# Fitting a nanobody to a lipoprotein surface

How does a binder grip a surface where oily side chains lie among positive charges and polar backbone groups? This site on the target, a lipoprotein, mixes all three across its strands and loops. Burying its hydrophobic parts pays, but stripping water from its polar groups costs energy unless they find new partners.

Target sequence: MKYPKLVPDRMCTTEMEVVIYGEGLSETGSPIIVCQKKLKCNYQDKAYTKLTAEQKIVTLDGKAYFDGDICPKQSVISSGYVKVFGVKRSIYQGTKARNPDGTVNFTLLELN

Starting nanobody: EVQLVESGGGLVQAGGSLRLSCVASGIDFFSPFSAWYRQPPGNERDWVATILPRFTLYADSVKGRFTVSRDNAKNTLYLQMNSLEPEDTATYYCWDMLIVIWGQGTLVTVSS

This is the structural model for those sequences.
């Protein structure tokens, strides 16, 4: 079964450094880094609002779409940061969109 | 329990039109990343179309004839199929890329 590339290379014009944290803390109390990469992505640098499950309104600063699975070691991406255009932004939520064969078609990072 | 249920299939003459629906239940709103697949008799499932928040992609064989849309208030994904050809005969399935779940399928038969 052949799946489309939903985030094609021509749309990925922005380079980001991506740092994803795993569970727990180091002996010094620092987050544990499980993935650290420089990747090209489709960066949508536009603020938007989102209603959380706790009924709170959160303002987020942008979205980044990446082709494929940017961190296979973490099935759930919940924390980390990116560096883009000299600015550090926290990862609010990472989402993996999957093909029917279980492979990850693209990864979405929502940033604040 | 989350379920996807397709409907709207049936027998139609070549050149005709059908509108398929996929209703999501057991979740507050439909995933923003959804797709249609089809399985012709005796063949594997083939990708038809994918809808994302800002754009839709179509297989070359259906481009210009099929349109994907959604109604978030009804938690429903649609596939409008125009200018149907006998080669479009298949069971049509919806796929949710985030929940990683299939619908049960709806049969479309296009007669000459």
């Amino acid at each position: 079964m052949k799946y489309p590339k939903l985030v094609p290379d021509r749309m990925c014009t922005t380079e980001m450094e991506v740092v994803i944290y795993g569970e727990g803390l180091s002996e010094t109390g620092s987050p544990i880094i499980v993935c650290q990469k420089k990747l090209k992505c489709n960066y949508q640098d536009k603020a938007y609002t989102k209603l959380t499950a706790e009924q709170k309104i959160v303002t987020l600063d942008g979205k980044a779409y990446f082709d494929g699975d940017i961190c296979p070691k973490q099935s759930v991406i919940s924390s980390g940061y990116v560096k883009v255009f000299g600015v550090k932004r926290s990862i609010y939520q990472g989402t993996k969109a999957r093909n029917p064969d279980g492979t990850v078609n693209f990864t979405l990072l929502e940033l604040n | 329990e989350v379920q996807l249920v397709e409907s709207g299939g049936g027998l139609v003459q070549a050149g005709g039109s059908l509108r398929l629906s996929c209703v999501a239940s057991g979740i507050d709103f439909f995933s923003p990343f959804s797709a249609w697949y089809r399985q012709p008799p005796g063949n594997e499932r083939d990708w038809v179309a994918t809808i994302l928040p800002r754009f839709t992609l179509y297989a070359d064989s259906v481009k210009g004839r099929f349109t994907v849309s959604r109604d978030n208030a009804k938690n429903t994904l649609y596939l409008q199929m125009n200018s149907l050809e006998p080669e479009d005969t298949a069971t049509y399935y919806c796929w949710d890329m985030l929940i990683v779940i299939w619908g049960q399928g709806t049969l479309v038969t296009v007669s000459s």

Every structure and binding outcome here is a computational prediction rather than a measurement. Residues are numbered sequentially along each chain, not by an antibody scheme. Each mutant is made from the running best, initially the starting nanobody.

## 1. p.Arg54Tyr

Would the p.Arg54Tyr mutant outcompete the running best for the target?

Plausibly not; they are predicted to be evenly matched. In the binder's CDR2 loop, arginine grazes target Gln44, whereas tyrosine rests against target Tyr65. The aromatic contact brings no evident advantage and is not kept.

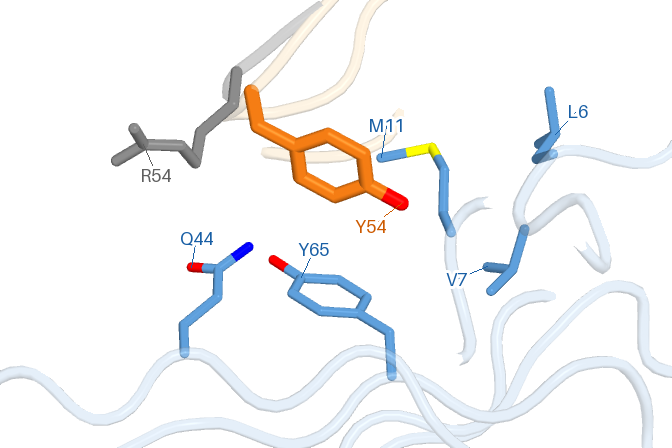
Close-up of p.Arg54Tyr, with the old side chain gray, the new one orange and target residues, including Gln44 and Tyr65, blue. The close-ups each come from a single predicted structure, whose polar contacts are dashed; the text follows the consensus of the predictions, so the two can differ.

## 2. p.Leu57Val

Should I prioritize p.Leu57Val when choosing which binders to make?

There is no particular reason to, as predicted binding is about the same. The shorter valine turns a glancing CDR2 contact with target Leu6 into closer packing, but the starting design remains the running best.

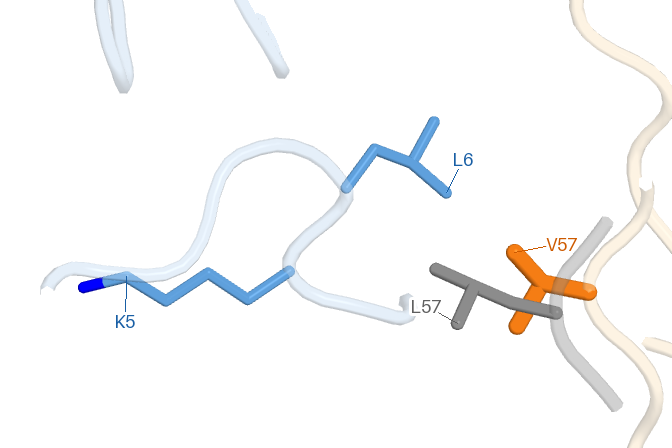
The p.Leu57Val mutation beside target Lys5 and Leu6.

## 3. p.Met97Ile

Is p.Met97Ile harmful or helpful to the complex?

It is predicted to be very harmful. Binder Met97, in CDR3, lies against target Leu6, Ala97 and Asn105, and shares a backbone-to-backbone hydrogen bond with target Arg98. The mutant cannot be placed reliably on the target, so its contacts offer no explanation.

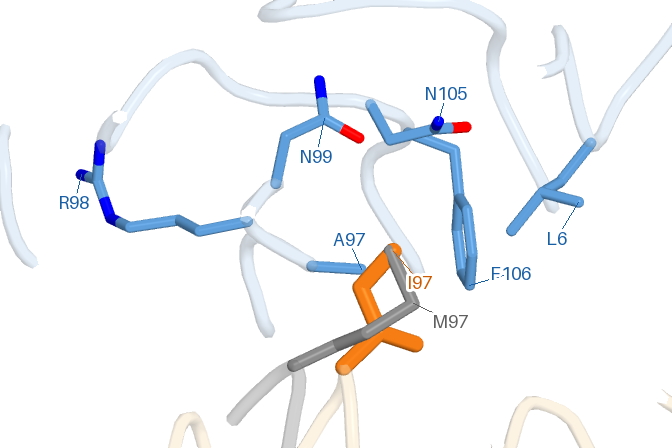
The p.Met97Ile mutation with target Leu6, Ala97, Arg98 and Asn105.

## 4. p.Phe55Arg

Is binding gained or reduced with p.Phe55Arg?

Predicted binding is gained, and this mutant becomes the running best. The CDR2 phenylalanine only brushes target Leu6 and Met11. Arginine lies against Met11 and hydrogen-bonds to the Leu6 backbone, which apparently outweighs a new close approach of two positive charges, binder Arg54 and target Lys46.

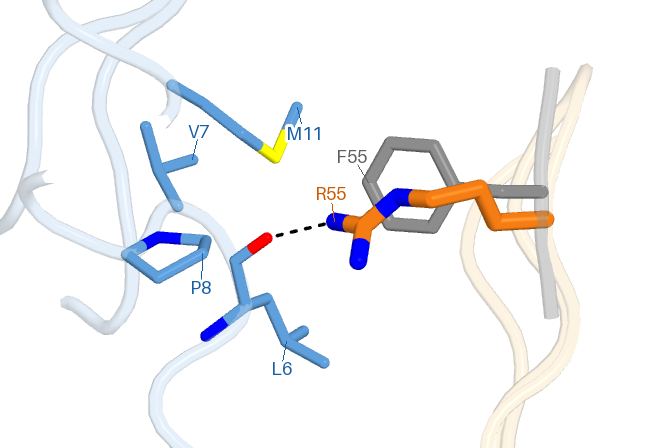
The p.Phe55Arg mutation near target Leu6, Pro8 and Met11.

## 5. p.Phe33Tyr

What would you expect if p.Phe33Tyr were tested against the target?

Expect roughly unchanged binding, so the running best stands. Binder Phe33, in CDR1, contacts target Phe106 and Leu108. Tyrosine keeps Phe106 and exchanges Leu108 for packing and a hydrogen bond with target Tyr65, seemingly an even trade.

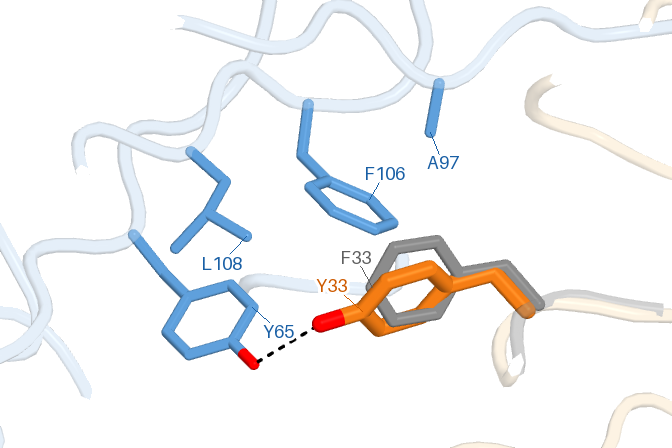
The p.Phe33Tyr mutation among target Tyr65, Phe106 and Leu108.

## 6. p.Met97Leu

Would the p.Met97Leu mutant outcompete the running best?

No, it is predicted to lose. Leucine preserves the CDR3 backbone hydrogen bond and touches target Ala97 and Arg98, but gives up target Leu6 and Asn105. Methionine's longer, unbranched chain probably spans this surface better.

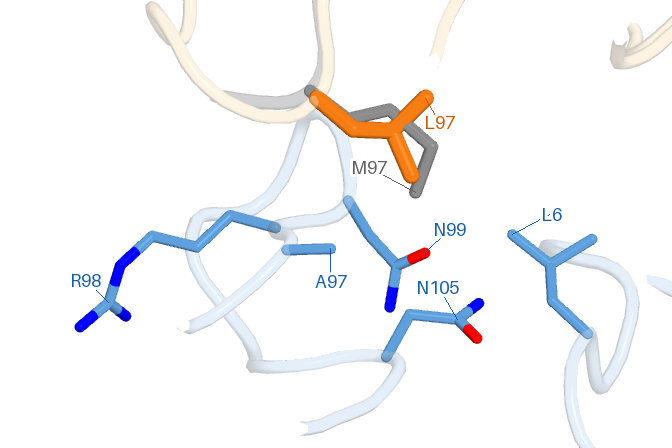
The p.Met97Leu mutation with target Leu6, Ala97, Arg98 and Asn105.

## 7. p.Leu98Phe

Does p.Leu98Phe deserve priority among binders to make?

No, deprioritize it; predicted binding falls. Like the CDR3 leucine, phenylalanine sits against target Thr95 and Ala97, and it also reaches target Phe106. However, binder Leu57 loses its packing against target Leu6, suggesting that the bulky ring shifts the fit elsewhere.

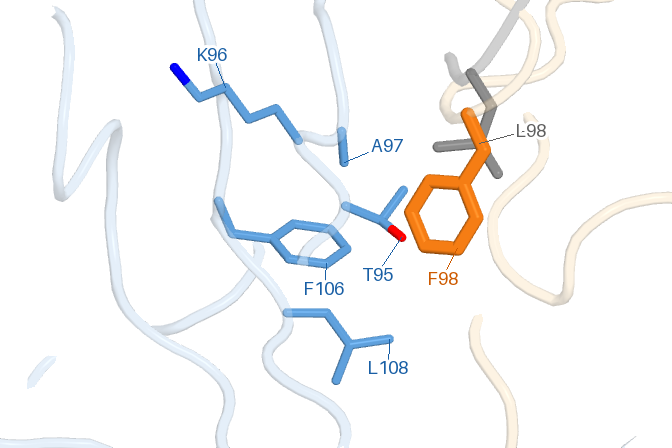
The p.Leu98Phe mutation beside target Thr95, Ala97 and Phe106.

## 8. p.Leu52Val

Does p.Leu52Val help or harm the complex?

It harms the modelled complex. Binder Leu52, in CDR2, bridges target Leu6 and Phe106, while valine merely skims Leu6. With one carbon fewer, it seems too short to cover this hydrophobic patch.

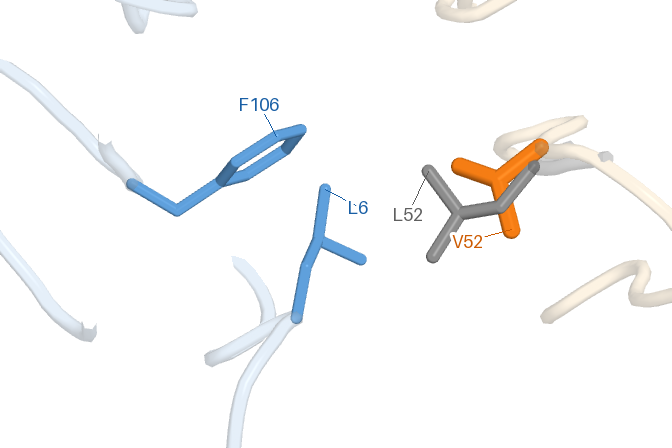
The p.Leu52Val mutation with target Leu6 and Phe106.

## 9. p.Phe33Ile

Is binding gained or reduced with p.Phe33Ile?

Computed binding is reduced. Isoleucine maintains the CDR1 contact with target Phe106 but loses target Leu108 without a replacement. Being hydrophobic is apparently insufficient here without the breadth of a ring.

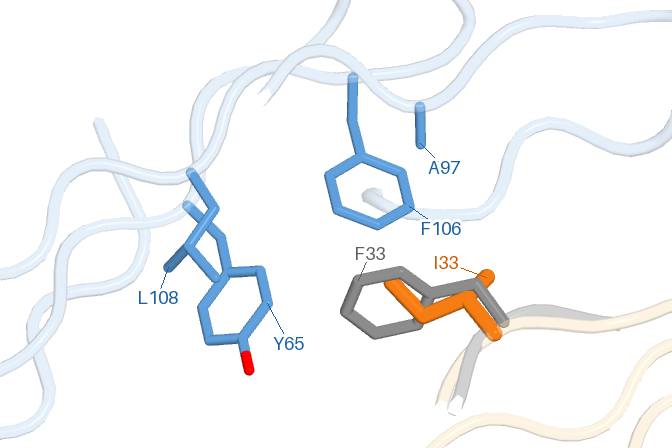
The p.Phe33Ile mutation near target Phe106 and Leu108.

## 10. p.Met97Ser

What would you expect from a binder carrying p.Met97Ser?

Expect much weaker binding. Serine retains the backbone hydrogen bond with target Arg98 and the contact with target Ala97, but misses target Leu6 and Asn105. Leucine loses the same two at less cost, perhaps because it still buries more nonpolar surface than small, polar serine.

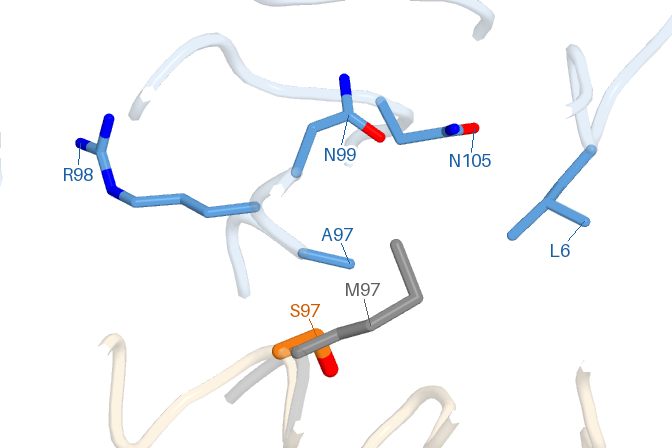
The p.Met97Ser mutation with target Leu6, Ala97, Arg98 and Asn105.

## 11. p.Trp95Ile

Would the p.Trp95Ile mutant beat the running best to the target?

No, it is predicted to lose by a wide margin. Binder Trp95, in CDR3, hydrogen-bonds to the backbone of target Arg98 and covers target Asn99 and Pro100. Isoleucine keeps only Pro100, and binder Leu52 also loses its hold on target Leu6. Tryptophan likely suits this spot by combining a broad face with a hydrogen-bond donor.

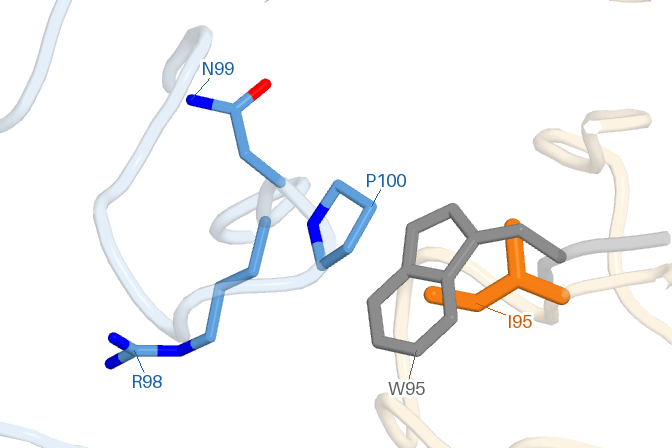
The p.Trp95Ile mutation beside target Arg98, Asn99 and Pro100.

## 12. p.Phe33Met

Should I put p.Phe33Met high on the list to make?

No, move it down; modelled binding falls. Methionine, like isoleucine, touches target Phe106 but not Leu108. A flexible chain thus also falls short, strengthening the case for an aromatic ring at this CDR1 position.

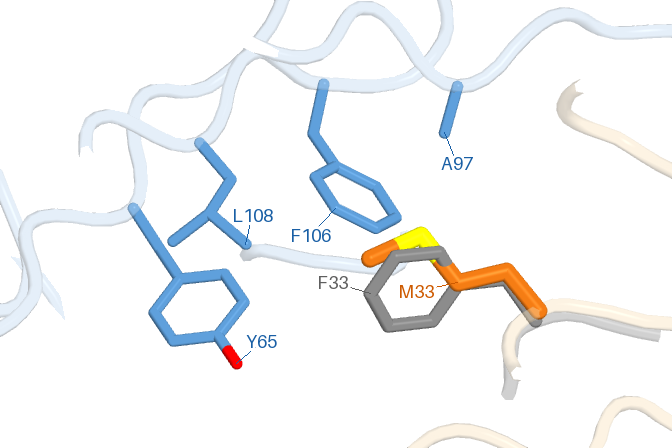
The p.Phe33Met mutation near target Phe106 and Leu108.

## 13. p.Arg55Lys

Is p.Arg55Lys harmful or helpful to the complex?

The prediction is that it does great harm. Lysine keeps the positive charge in CDR2 but loses the hydrogen bond to target Leu6 and the packing against target Met11, only grazing target Leu6 and Pro8. Arginine's reach and flat guanidinium group probably matter more than charge alone.

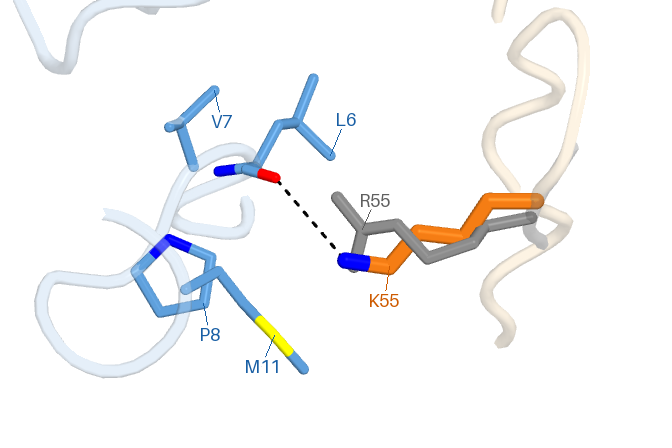
The p.Arg55Lys mutation with target Leu6, Pro8 and Met11.

## 14. p.Leu98Arg

Does binding rise or fall with p.Leu98Arg?

Predicted binding falls sharply. The CDR3 leucine rests on target Thr95 and Ala97, whereas the mutant yields no dependable arrangement of the complex. A long, charged side chain may fit poorly there, but there are no reliable contacts to confirm this.

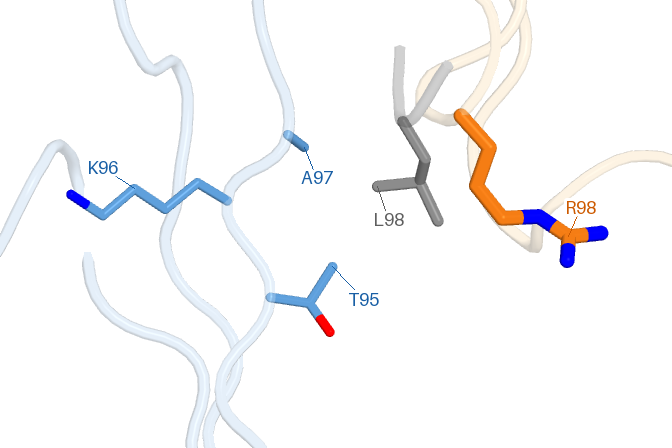
The p.Leu98Arg mutant laid onto the earlier design's pose, beside target Thr95, Lys96 and Ala97.

## 15. p.Leu98Ile

What would you expect if p.Leu98Ile were tested against the target?

Expect stronger binding, probably; the mutation joins p.Phe55Arg in the running best. Both isomers lie against target Thr95 and Ala97, so the contacts do not explain the gain. Isoleucine's branch near the backbone may fit this strand more snugly or steady CDR3.

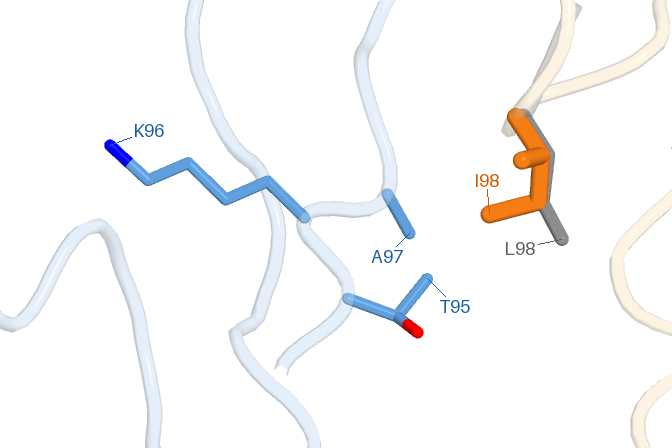
The p.Leu98Ile mutation beside target Thr95, Lys96 and Ala97.

## 16. p.Phe33Tyr

Would p.Phe33Tyr outcompete the running best now that the binder carries Ile98?

Plausibly not; the predictions again look evenly matched, and phenylalanine stays. Binder Phe33 now touches target Tyr65 as well as Phe106 and Leu108. Tyrosine adds a hydrogen bond to Tyr65 but lets go of Leu108, and the effects appear to cancel.

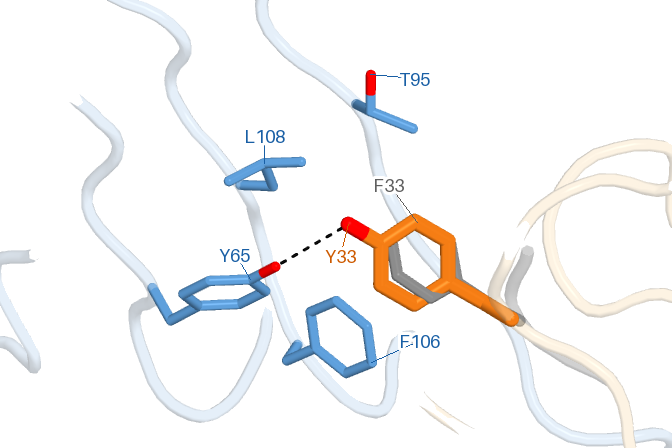
The p.Phe33Tyr mutation among target Tyr65, Thr95, Phe106 and Leu108.

## 17. p.Val100Ala

Should I prioritize making p.Val100Ala?

Not especially; computed binding hardly changes, and valine stays. Both side chains contact target Arg98 from CDR3, so valine's two extra methyl groups seem to contribute little.

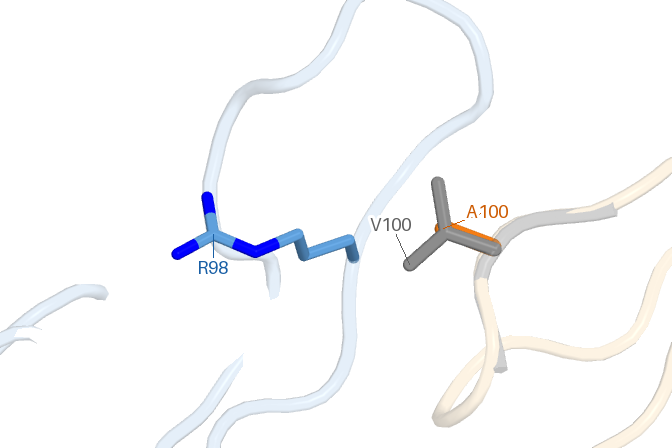
The p.Val100Ala mutation next to target Arg98.

## 18. p.Arg55Leu

Is p.Arg55Leu helpful or harmful to the complex?

It is predicted to be harmful. Leucine makes only slight contact with target Leu6, losing both the hydrogen bond to its backbone and the packing against target Met11. Phenylalanine and lysine also lack these interactions, which plausibly explains why all three trail arginine.

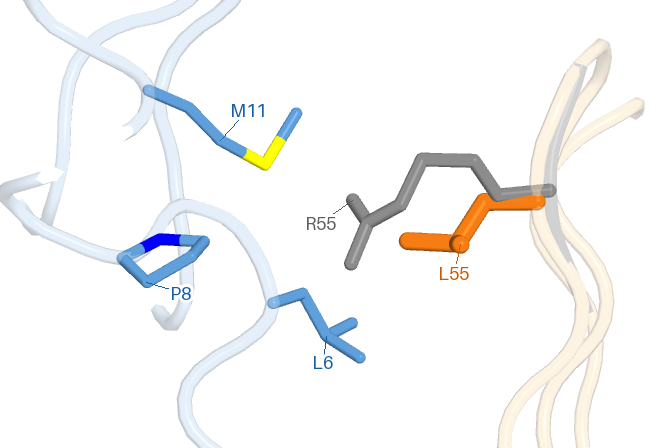
The p.Arg55Leu mutation near target Leu6, Pro8 and Met11.

## Which design comes out best?

The overall best carries p.Phe55Arg and p.Leu98Ile. It is predicted to bind far better than the starting nanobody, and its interface is modelled with confidence.

Final sequence: EVQLVESGGGLVQAGGSLRLSCVASGIDFFSPFSAWYRQPPGNERDWVATILPRRTLYADSVKGRFTVSRDNAKNTLYLQMNSLEPEDTATYYCWDMIIVIWGQGTLVTVSS

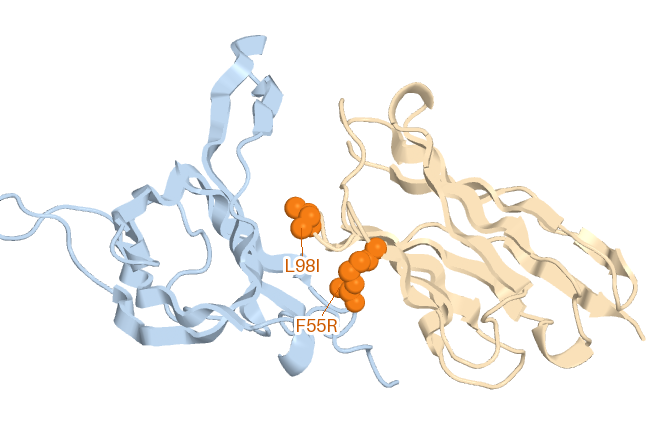
The whole final complex, with the target pale blue, the binder pale orange and the side chains changed by p.Phe55Arg and p.Leu98Ile as orange spheres.

## What does this target want from a binder?

The predictions favor well-fitted hydrophobic side chains combined with hydrogen bonds to the target's backbone. In the binder's CDR3, that means tryptophan at 95 along target Arg98 to Pro100, long and unbranched methionine at 97 reaching target Leu6 and Asn105, and isoleucine at 98 against target Thr95 and Ala97.

In the other binder loops, they favor phenylalanine or tyrosine at 33 beside target Phe106, leucine at 52 bridging target Leu6 and Phe106, and arginine at 55 bonding to the Leu6 backbone. Binder framework residues Tyr37, Trp47 and Trp102 add contacts with target Tyr3, Pro4 and Pro100, though no mutant probes them. Binder positions 54, 57 and 100 each tolerate the one substitution tried.

The predictions argue against shortening the binder's side chains at 52, 95 or 97, removing the ring at 33, or placing a bulky or positively charged residue at 98. Even conservative swaps, such as lysine for binder Arg55 or isoleucine for binder Met97, can carry a large predicted cost.